# Designing a minibinder for a Streptomyces AbiEii/AbiGii family protein

The target is a Streptomyces nucleotidyl transferase of the AbiEii/AbiGii toxin family, possibly a single domain of it.

Target sequence: MNVTDPASGTQSKVELVAEFHHHTPVESDLGPVLHRDDVAAGKTSALFTRAEVRDAIDVAGLLKVGYTREQLMELAAQNDAGFDRRMFADSLGRIQRYTDKQFAAYDVTPEEAAAIRGTLADWQQQLL

Starting binder sequence: MKIALALYVNGKLVDPLDDASFDKKLAKEGKKILKRILPQIRKEAKKYPKPDAVDVEVDLKPKQ

A model of the two together, with the target as the first chain:
Amino acid sequence: MNVTDPASGTQSKVELVAEFHHHTPVESDLGPVLHRDDVAAGKTSALFTRAEVRDAIDVAGLLKVGYTREQLMELAAQNDAGFDRRMFADSLGRIQRYTDKQFAAYDVTPEEAAAIRGTLADWQQQLL
Amino acid sequence: MKIALALYVNGKLVDPLDDASFDKKLAKEGKKILKRILPQIRKEAKKYPKPDAVDVEVDLKPKQ
Repeated sequence: MNVTDPASGTQSKVELVAEFHHHTPVESDLGPVLHRDDVAAGKTSALFTRAEVRDAIDVAGLLKVGYTREQLMELAAQNDAGFDRRMFADSLGRIQRYTDKQFAAYDVTPEEAAAIRGTLADWQQQLL
Repeated sequence: MKIALALYVNGKLVDPLDDASFDKKLAKEGKKILKRILPQIRKEAKKYPKPDAVDVEVDLKPKQ
């Protein structure tokens, strides 16, 4: 559904999902927030199964905030019984087809896109 | 039942609890909008007995 912020007129897309949580949501002034490990599991699983540009961007961001490659794979495996490290290596290779223009749609510069592609290519190499 | 939030701004994942580790500017703007629309989200969520998570995608830029 779309929700409009009355102060700015900004529209937000809101999706209500039934999703299994492995961790207790974190209480905050926003109410319950999805545990970062559950977010990480979901995004790494999306990179594994979907391998879209946004998935590459989000997983690279998770590495920057302190997740290790091994942690992300463990979290994805908990979330997805079909997770496989060799198949995940193939997904890491598939993101290499995305162009700088496709990354730019998410305000990712060519320099940042090169860093993301390089990081994920190195990760793929480690798994092969 | 408690709904857990996940926040995306301009299609990118943002941690609403930790500004220091993510794009602070994007997180700050997205959180302001989220706080203002949260009552609408909570009201809508009460209609659905099963939702365990809410993905909130804030678009600060018009879609092309």

All structures and changes in binding described here are computed, and none is measured in the lab.

## The binder's helix and loops

How does the binder fare with R to Y at positions 36 and 42 and A to E at position 53? It ranks worse than the start, with no reliable docked structure. In the binder's helix, R36 forms a salt bridge with target D5, and R42 hydrogen-bonds to the backbone of target L30. Tyrosine cannot supply the bridge, and the new glutamate may be repelled by target E19.

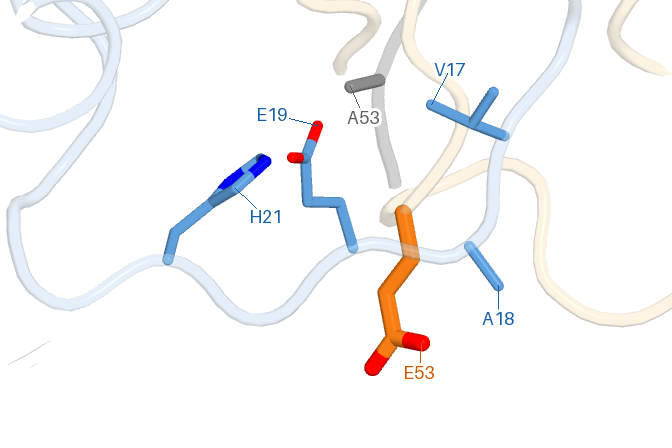
A to E at position 53, overlaid on the earlier pose near target V17, E19 and H21, with the old side chain gray, the new one orange and target residues blue. The close-ups each come from a single predicted structure, whose polar contacts are dashed; the text goes by what most predictions agree on, which may be fewer bonds.

What follows from D to P at position 15, D to S at position 18 and I to Q at position 33? The variant is predicted to bind worse, and its placement is uncertain. Proline removes the loop's salt bridge to target R36, while glutamine makes a helix position against target D5 and T10 more polar. Binder D18 has no steady contact to lose.

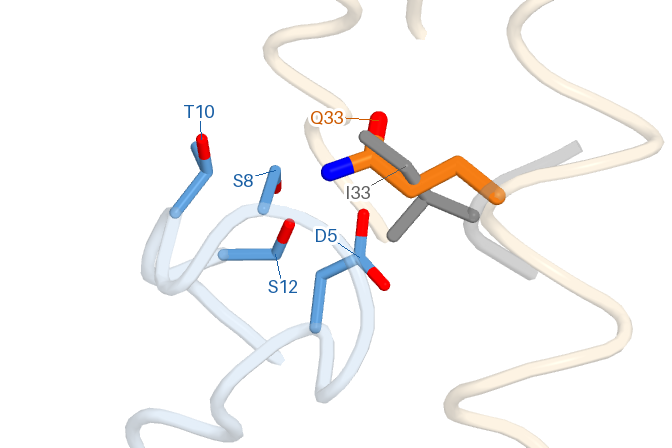
I to Q at position 33, near target D5, T10 and S12.

What is the effect of K to L at position 12, R to L at position 36 and V to T at position 58? The trio is computed to be unfavorable and yields no dependable pose. Binder K12 lies against target I57 and Y106, hydrogen-bonding to the latter's backbone, whereas binder V58 only grazes the target. The leucines remove two positive charges, including the partner of target D5, which may explain the decline.

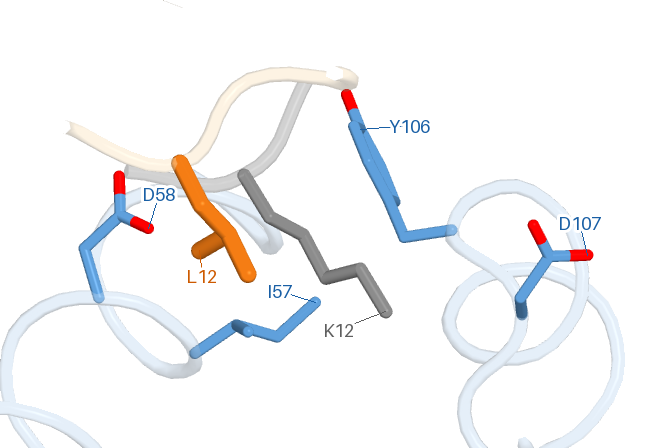
K to L at position 12, overlaid on the earlier pose near target I57, Y106 and D107.

Where does the design stand after L to R at position 17, L to G at position 34, R to K at position 42 and Y to H at position 48? It is inferior by the score, with its position on the target unresolved. The binder's leucines cover nonpolar residues, L17 meeting target V26 and V33 and L34 meeting target L30, while binder Y48 rests on target L16. Arginine probably suits its patch poorly, and glycine may loosen the helix.

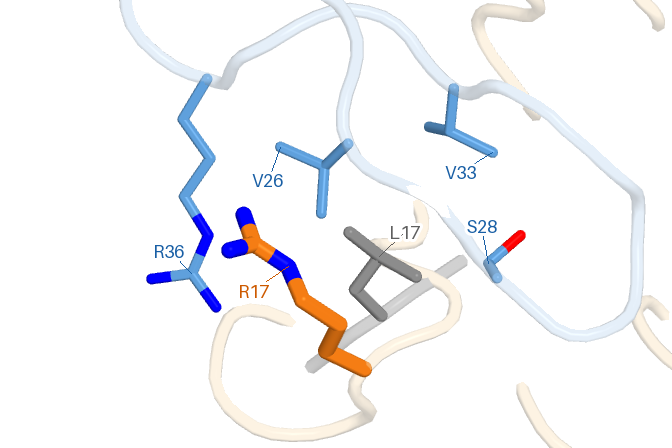
L to R at position 17, near target V26, S28 and V33.

## The first strand and its neighbors

What happens with I to K at position 3, L to A at position 5, I to F at position 37 and L to T at position 38? These mutations are predicted to destabilize the complex, and no clear pose emerges. Binder L5 pairs its backbone with target P32 and L34 and, like binder L38, touches target L30. Smaller side chains may leave that leucine exposed, and phenylalanine may crowd the helix's contact with target V3 and D5.

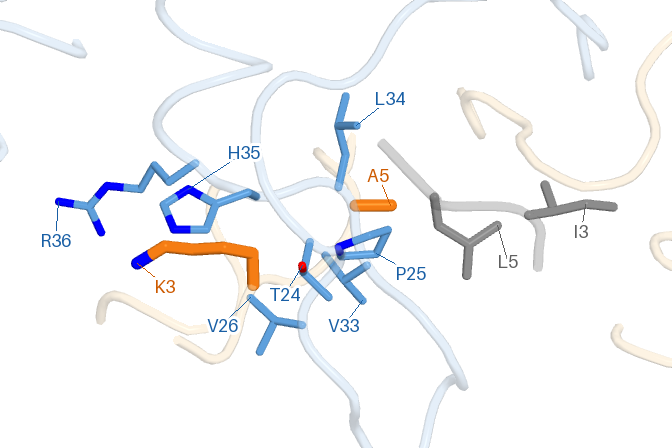
L to A at position 5 and I to K at position 3, overlaid on the earlier pose near target P25, V33 and L34.

How do I to V at position 3, P to E at position 16, L to I at position 17 and I to L at position 41 work together? They rank worse, without a trustworthy docking. Three are conservative swaps, including the one in the helix facing target V14. Glutamate puts a charge where binder P16 meets nonpolar target V33, making it a plausible but unproven cause.

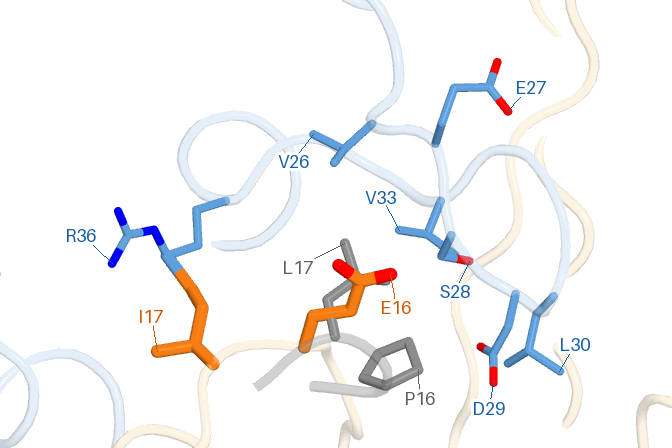
P to E at position 16 and L to I at position 17, near target V26, L30 and V33.

What about I to V at position 3, L to F at position 5, P to A at position 16 and V to I at position 58? Predicted binding is worse, and the pose is again uncertain. Binder positions 3 and 58 hardly reach the target, so suspicion falls on a bulky ring beside target L30 or a more flexible loop over target V33.

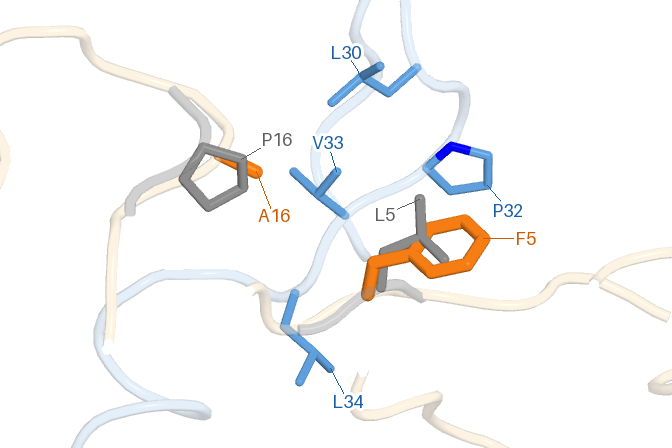
L to F at position 5 and P to A at position 16, near target L30, P32 and V33.

What comes of A to K at position 4, L to Y at position 13 and K to V at position 35? The ranking is essentially unchanged, so the start remains the working design. Binder K4 keeps target P25 and trades contact with target L34 for a hydrogen bond to target H21. Binder Y13 retains target V39 and the backbone bond to target D58, while V35 gives up the helix's salt bridge to target D29. Gains and losses may cancel.

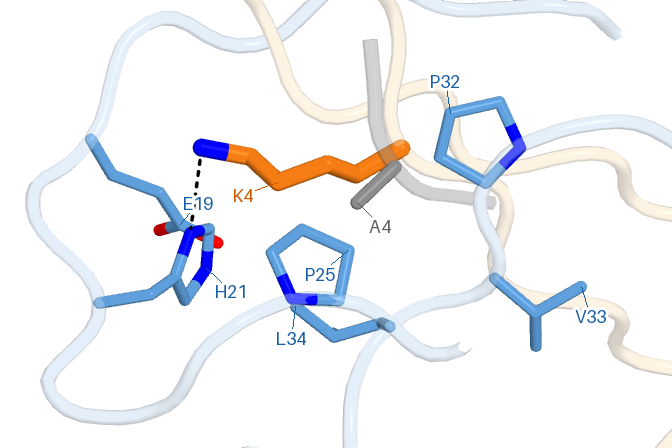
A to K at position 4, near target H21, P25 and L34.

How does the complex respond to K to R at position 2, N to V at position 10, L to F at position 17 and R to N at position 36? It is predicted to be less stable, with no well-defined arrangement. Binder K2 touches target P32, and binder N10 only brushes target Y106 and D107. Asparagine cannot form the salt bridge to target D5, and phenylalanine may fit target V26 and V33 less well than leucine.

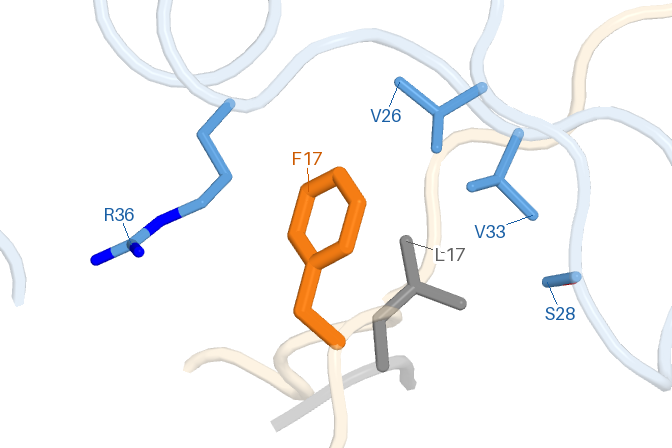
L to F at position 17, near target V26, S28 and V33.

## The second strand and the loops

What results from F to Y at position 22, P to A at position 51, A to I at position 53 and V to I at position 54? The variant is predicted to bind far better and becomes the working design. Binder I53 keeps the backbone pairing with target V17 and extends its packing from target E19 to H21 and L34. Binder A51 now joins position 54 against target L16, while Y22 loses contact with target V65. Fuller nonpolar packing along the strand probably helps, though no mutation is tested alone.

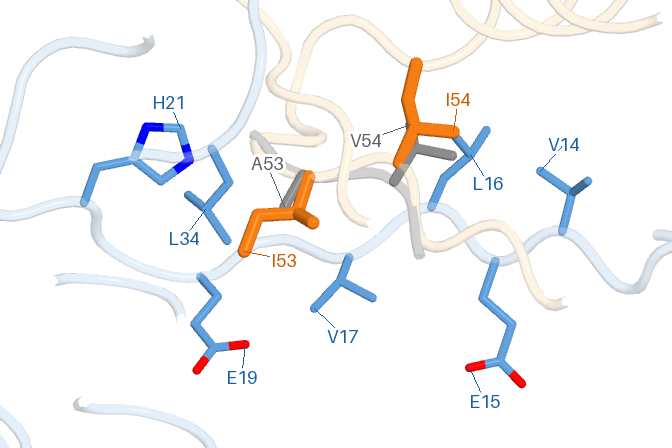
A to I at position 53 and V to I at position 54, near target L16, V17, H21 and L34.

What do L to P at position 13, A to I at position 51 and I to L at position 54 do to this design? They are computed to be strongly unfavorable, leaving no credible pose. Binder L13 makes a backbone hydrogen bond to target D58, which proline cannot donate because it lacks an amide hydrogen. The other mutations may disturb the fit around target L16.

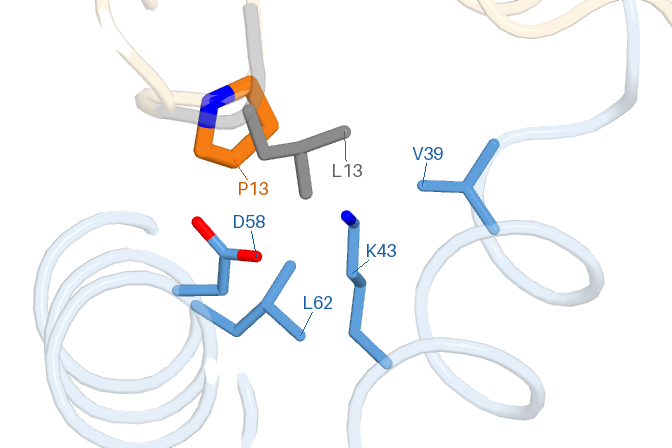
L to P at position 13, near target V39, K43 and D58.

How do Y to S at position 22, R to K at position 36 and I to A at position 53 compare? They rank far worse, and the binder cannot be placed reliably. Alanine shortens the side chain that reaches target H21 and L34, and serine replaces a ring with only faint contacts. Lysine keeps the charge but may not reproduce arginine's fit against target D5 and A7.

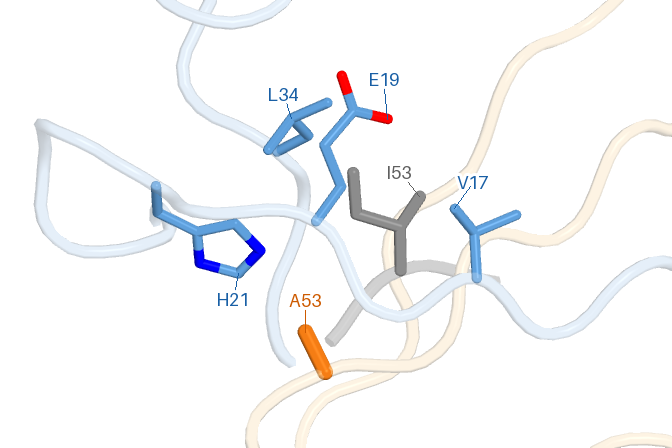
I to A at position 53, overlaid on the earlier pose near target E19, H21 and L34.

What is the outcome of A to F at position 4, Y to F at position 22, D to N at position 52 and I to A at position 53? The combination is inferior by the score. Binder A53 keeps its backbone pairing but loses its packing on target E19, H21 and L34, and N52 loses the bond to target H21. Binder F4 takes up backbone bonds to target P32 and L34, suggesting a shifted first strand. New bonds from binder Y8 to target K43 and D58 apparently do not compensate.

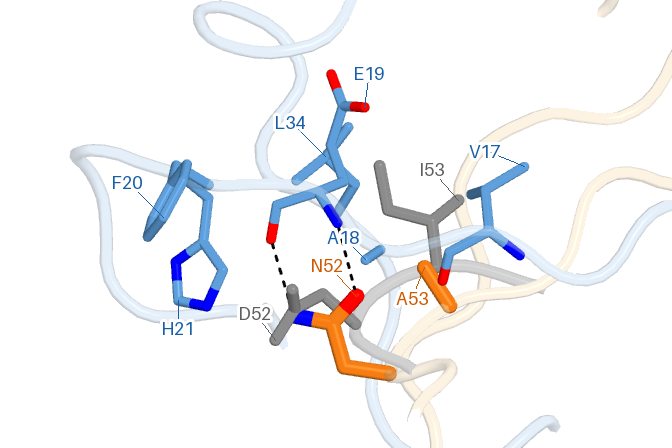
D to N at position 52 and I to A at position 53, near target V17, E19 and H21.

What happens with I to K at position 3, L to D at position 13, I to V at position 33 and D to L at position 52? This step is predicted to stabilize the complex, and all four mutations enter the working design. Binder D13 leaves target V39 for a salt bridge with target R36, keeping its backbone bond to target D58. Binder L52 exchanges bonds to target E19 and H21 for packing on target F20. Contacts at binder positions 3 and 33 stay the same, so the new bridge and nonpolar contact are the likelier contributors.

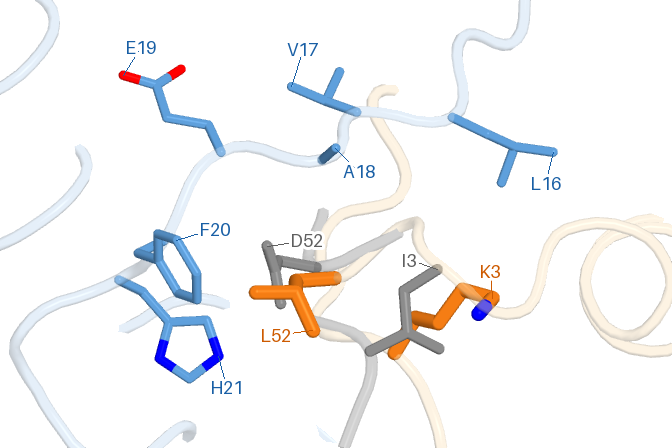
D to L at position 52 and I to K at position 3, near target L16, V17 and F20.

How does the design fare with D to P at position 15, Y to G at position 22 and L to N at position 52? It ranks worse. Binder P15 loses the salt bridge to target R36, and G22 loses the ring's contacts with target G61 and K64. Binder N52 hydrogen-bonds to target E19 and H21 but leaves F20. Any of these losses could matter.

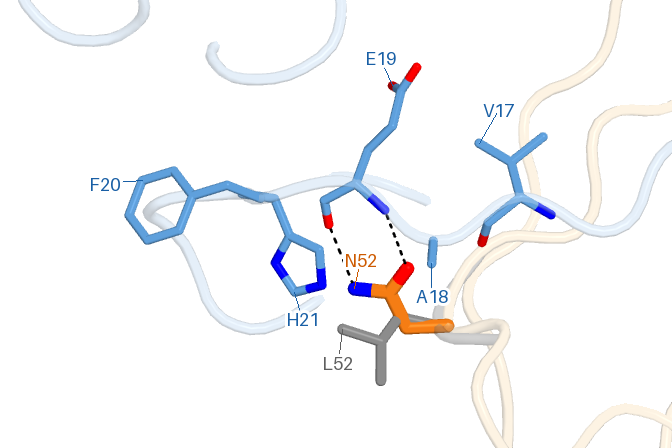
L to N at position 52, near target E19, F20 and H21.

What follows from L to I at position 34, I to R at position 41 and L to M at position 52? The variant is predicted to bind far worse and has no convincing pose. Binder L34 now only skims target L30, and methionine keeps the position facing target F20 nonpolar. Arginine is the strongest suspect, since it puts a charge where the helix meets target V14.

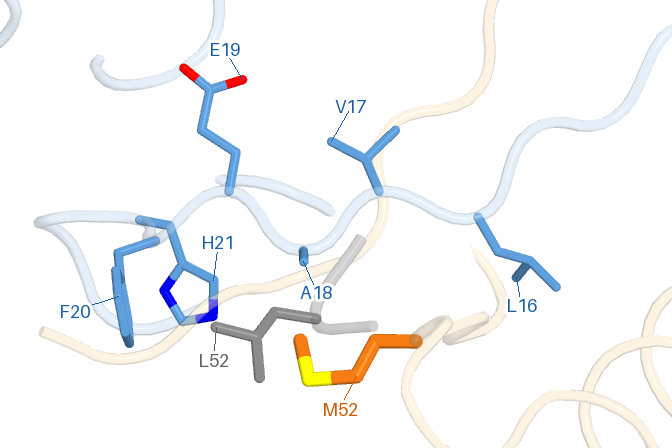
L to M at position 52, overlaid on the earlier pose near target V17, E19 and F20.

What is the effect of L to I at position 5, D to N at position 55 and K to R at position 61? The set is computed to be favorable and is carried forward. Binder D55 sits close to the like-charged target E15, whereas N55 hydrogen-bonds to it and keeps the backbone pairing. Binder I5 retains its strand bonds and target V33 but leaves target L30, and R61 preserves the bond to target A105's backbone. Relief of charge repulsion is a plausible explanation, though it is not isolated.

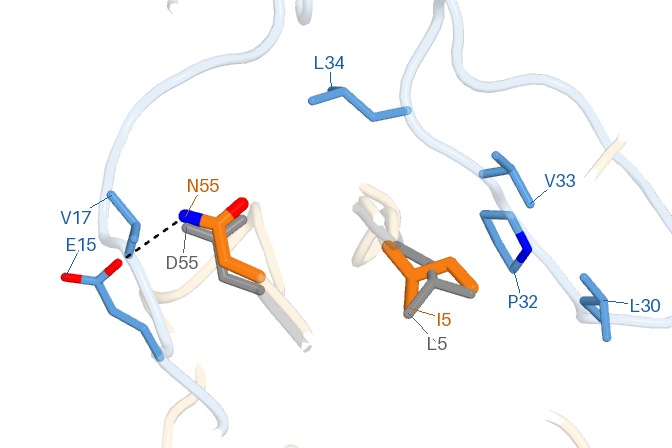
L to I at position 5 and D to N at position 55, near target E15, P32, V33 and L34.

## The whole interface

That step gives the best design, which ranks far better than the start and has a confidently predicted interface.

Final binder sequence: MKKAIALYVNGKDVDPLDDASYDKKLAKEGKKVLKRILPQIRKEAKKYPKALIINVEVDLRPKQ

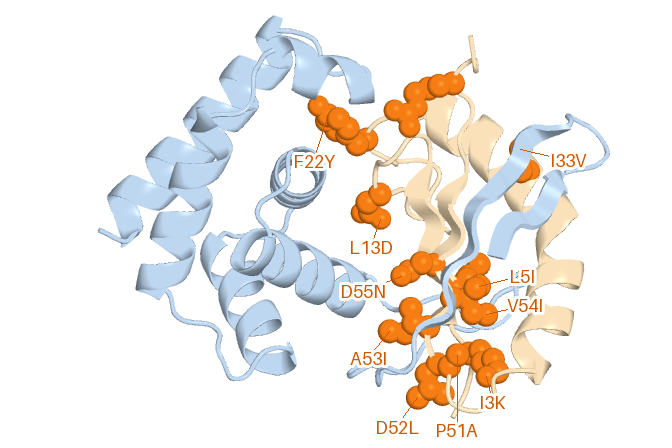
The final complex, with the target pale blue, the binder pale orange and side chains that differ from the start as orange spheres.

The predictions favor a binder that pairs backbones with two stretches of the target: binder position 5 with target P32 and L34, and binder positions 52 to 57 with target K13, E15 and V17. Aliphatic side chains suit these strands, with binder L52 on target F20, I53 on target L34, and A51 and I54 on target L16. Binder L17 covers target V26 and V33, L38 covers target L30, and I41 covers target V14.

Around this packing, the favored polar groups are binder R36 opposite target D5, D13 and D15 opposite target R36, E57 opposite target R54, and neutral N55 beside target E15.

Because mutations come in groups, the cautions are inferences. The predictions argue against replacing binder R36 or L17, putting proline at position 13 or 15, returning position 53 to alanine, or placing a charge against target V14 or V33.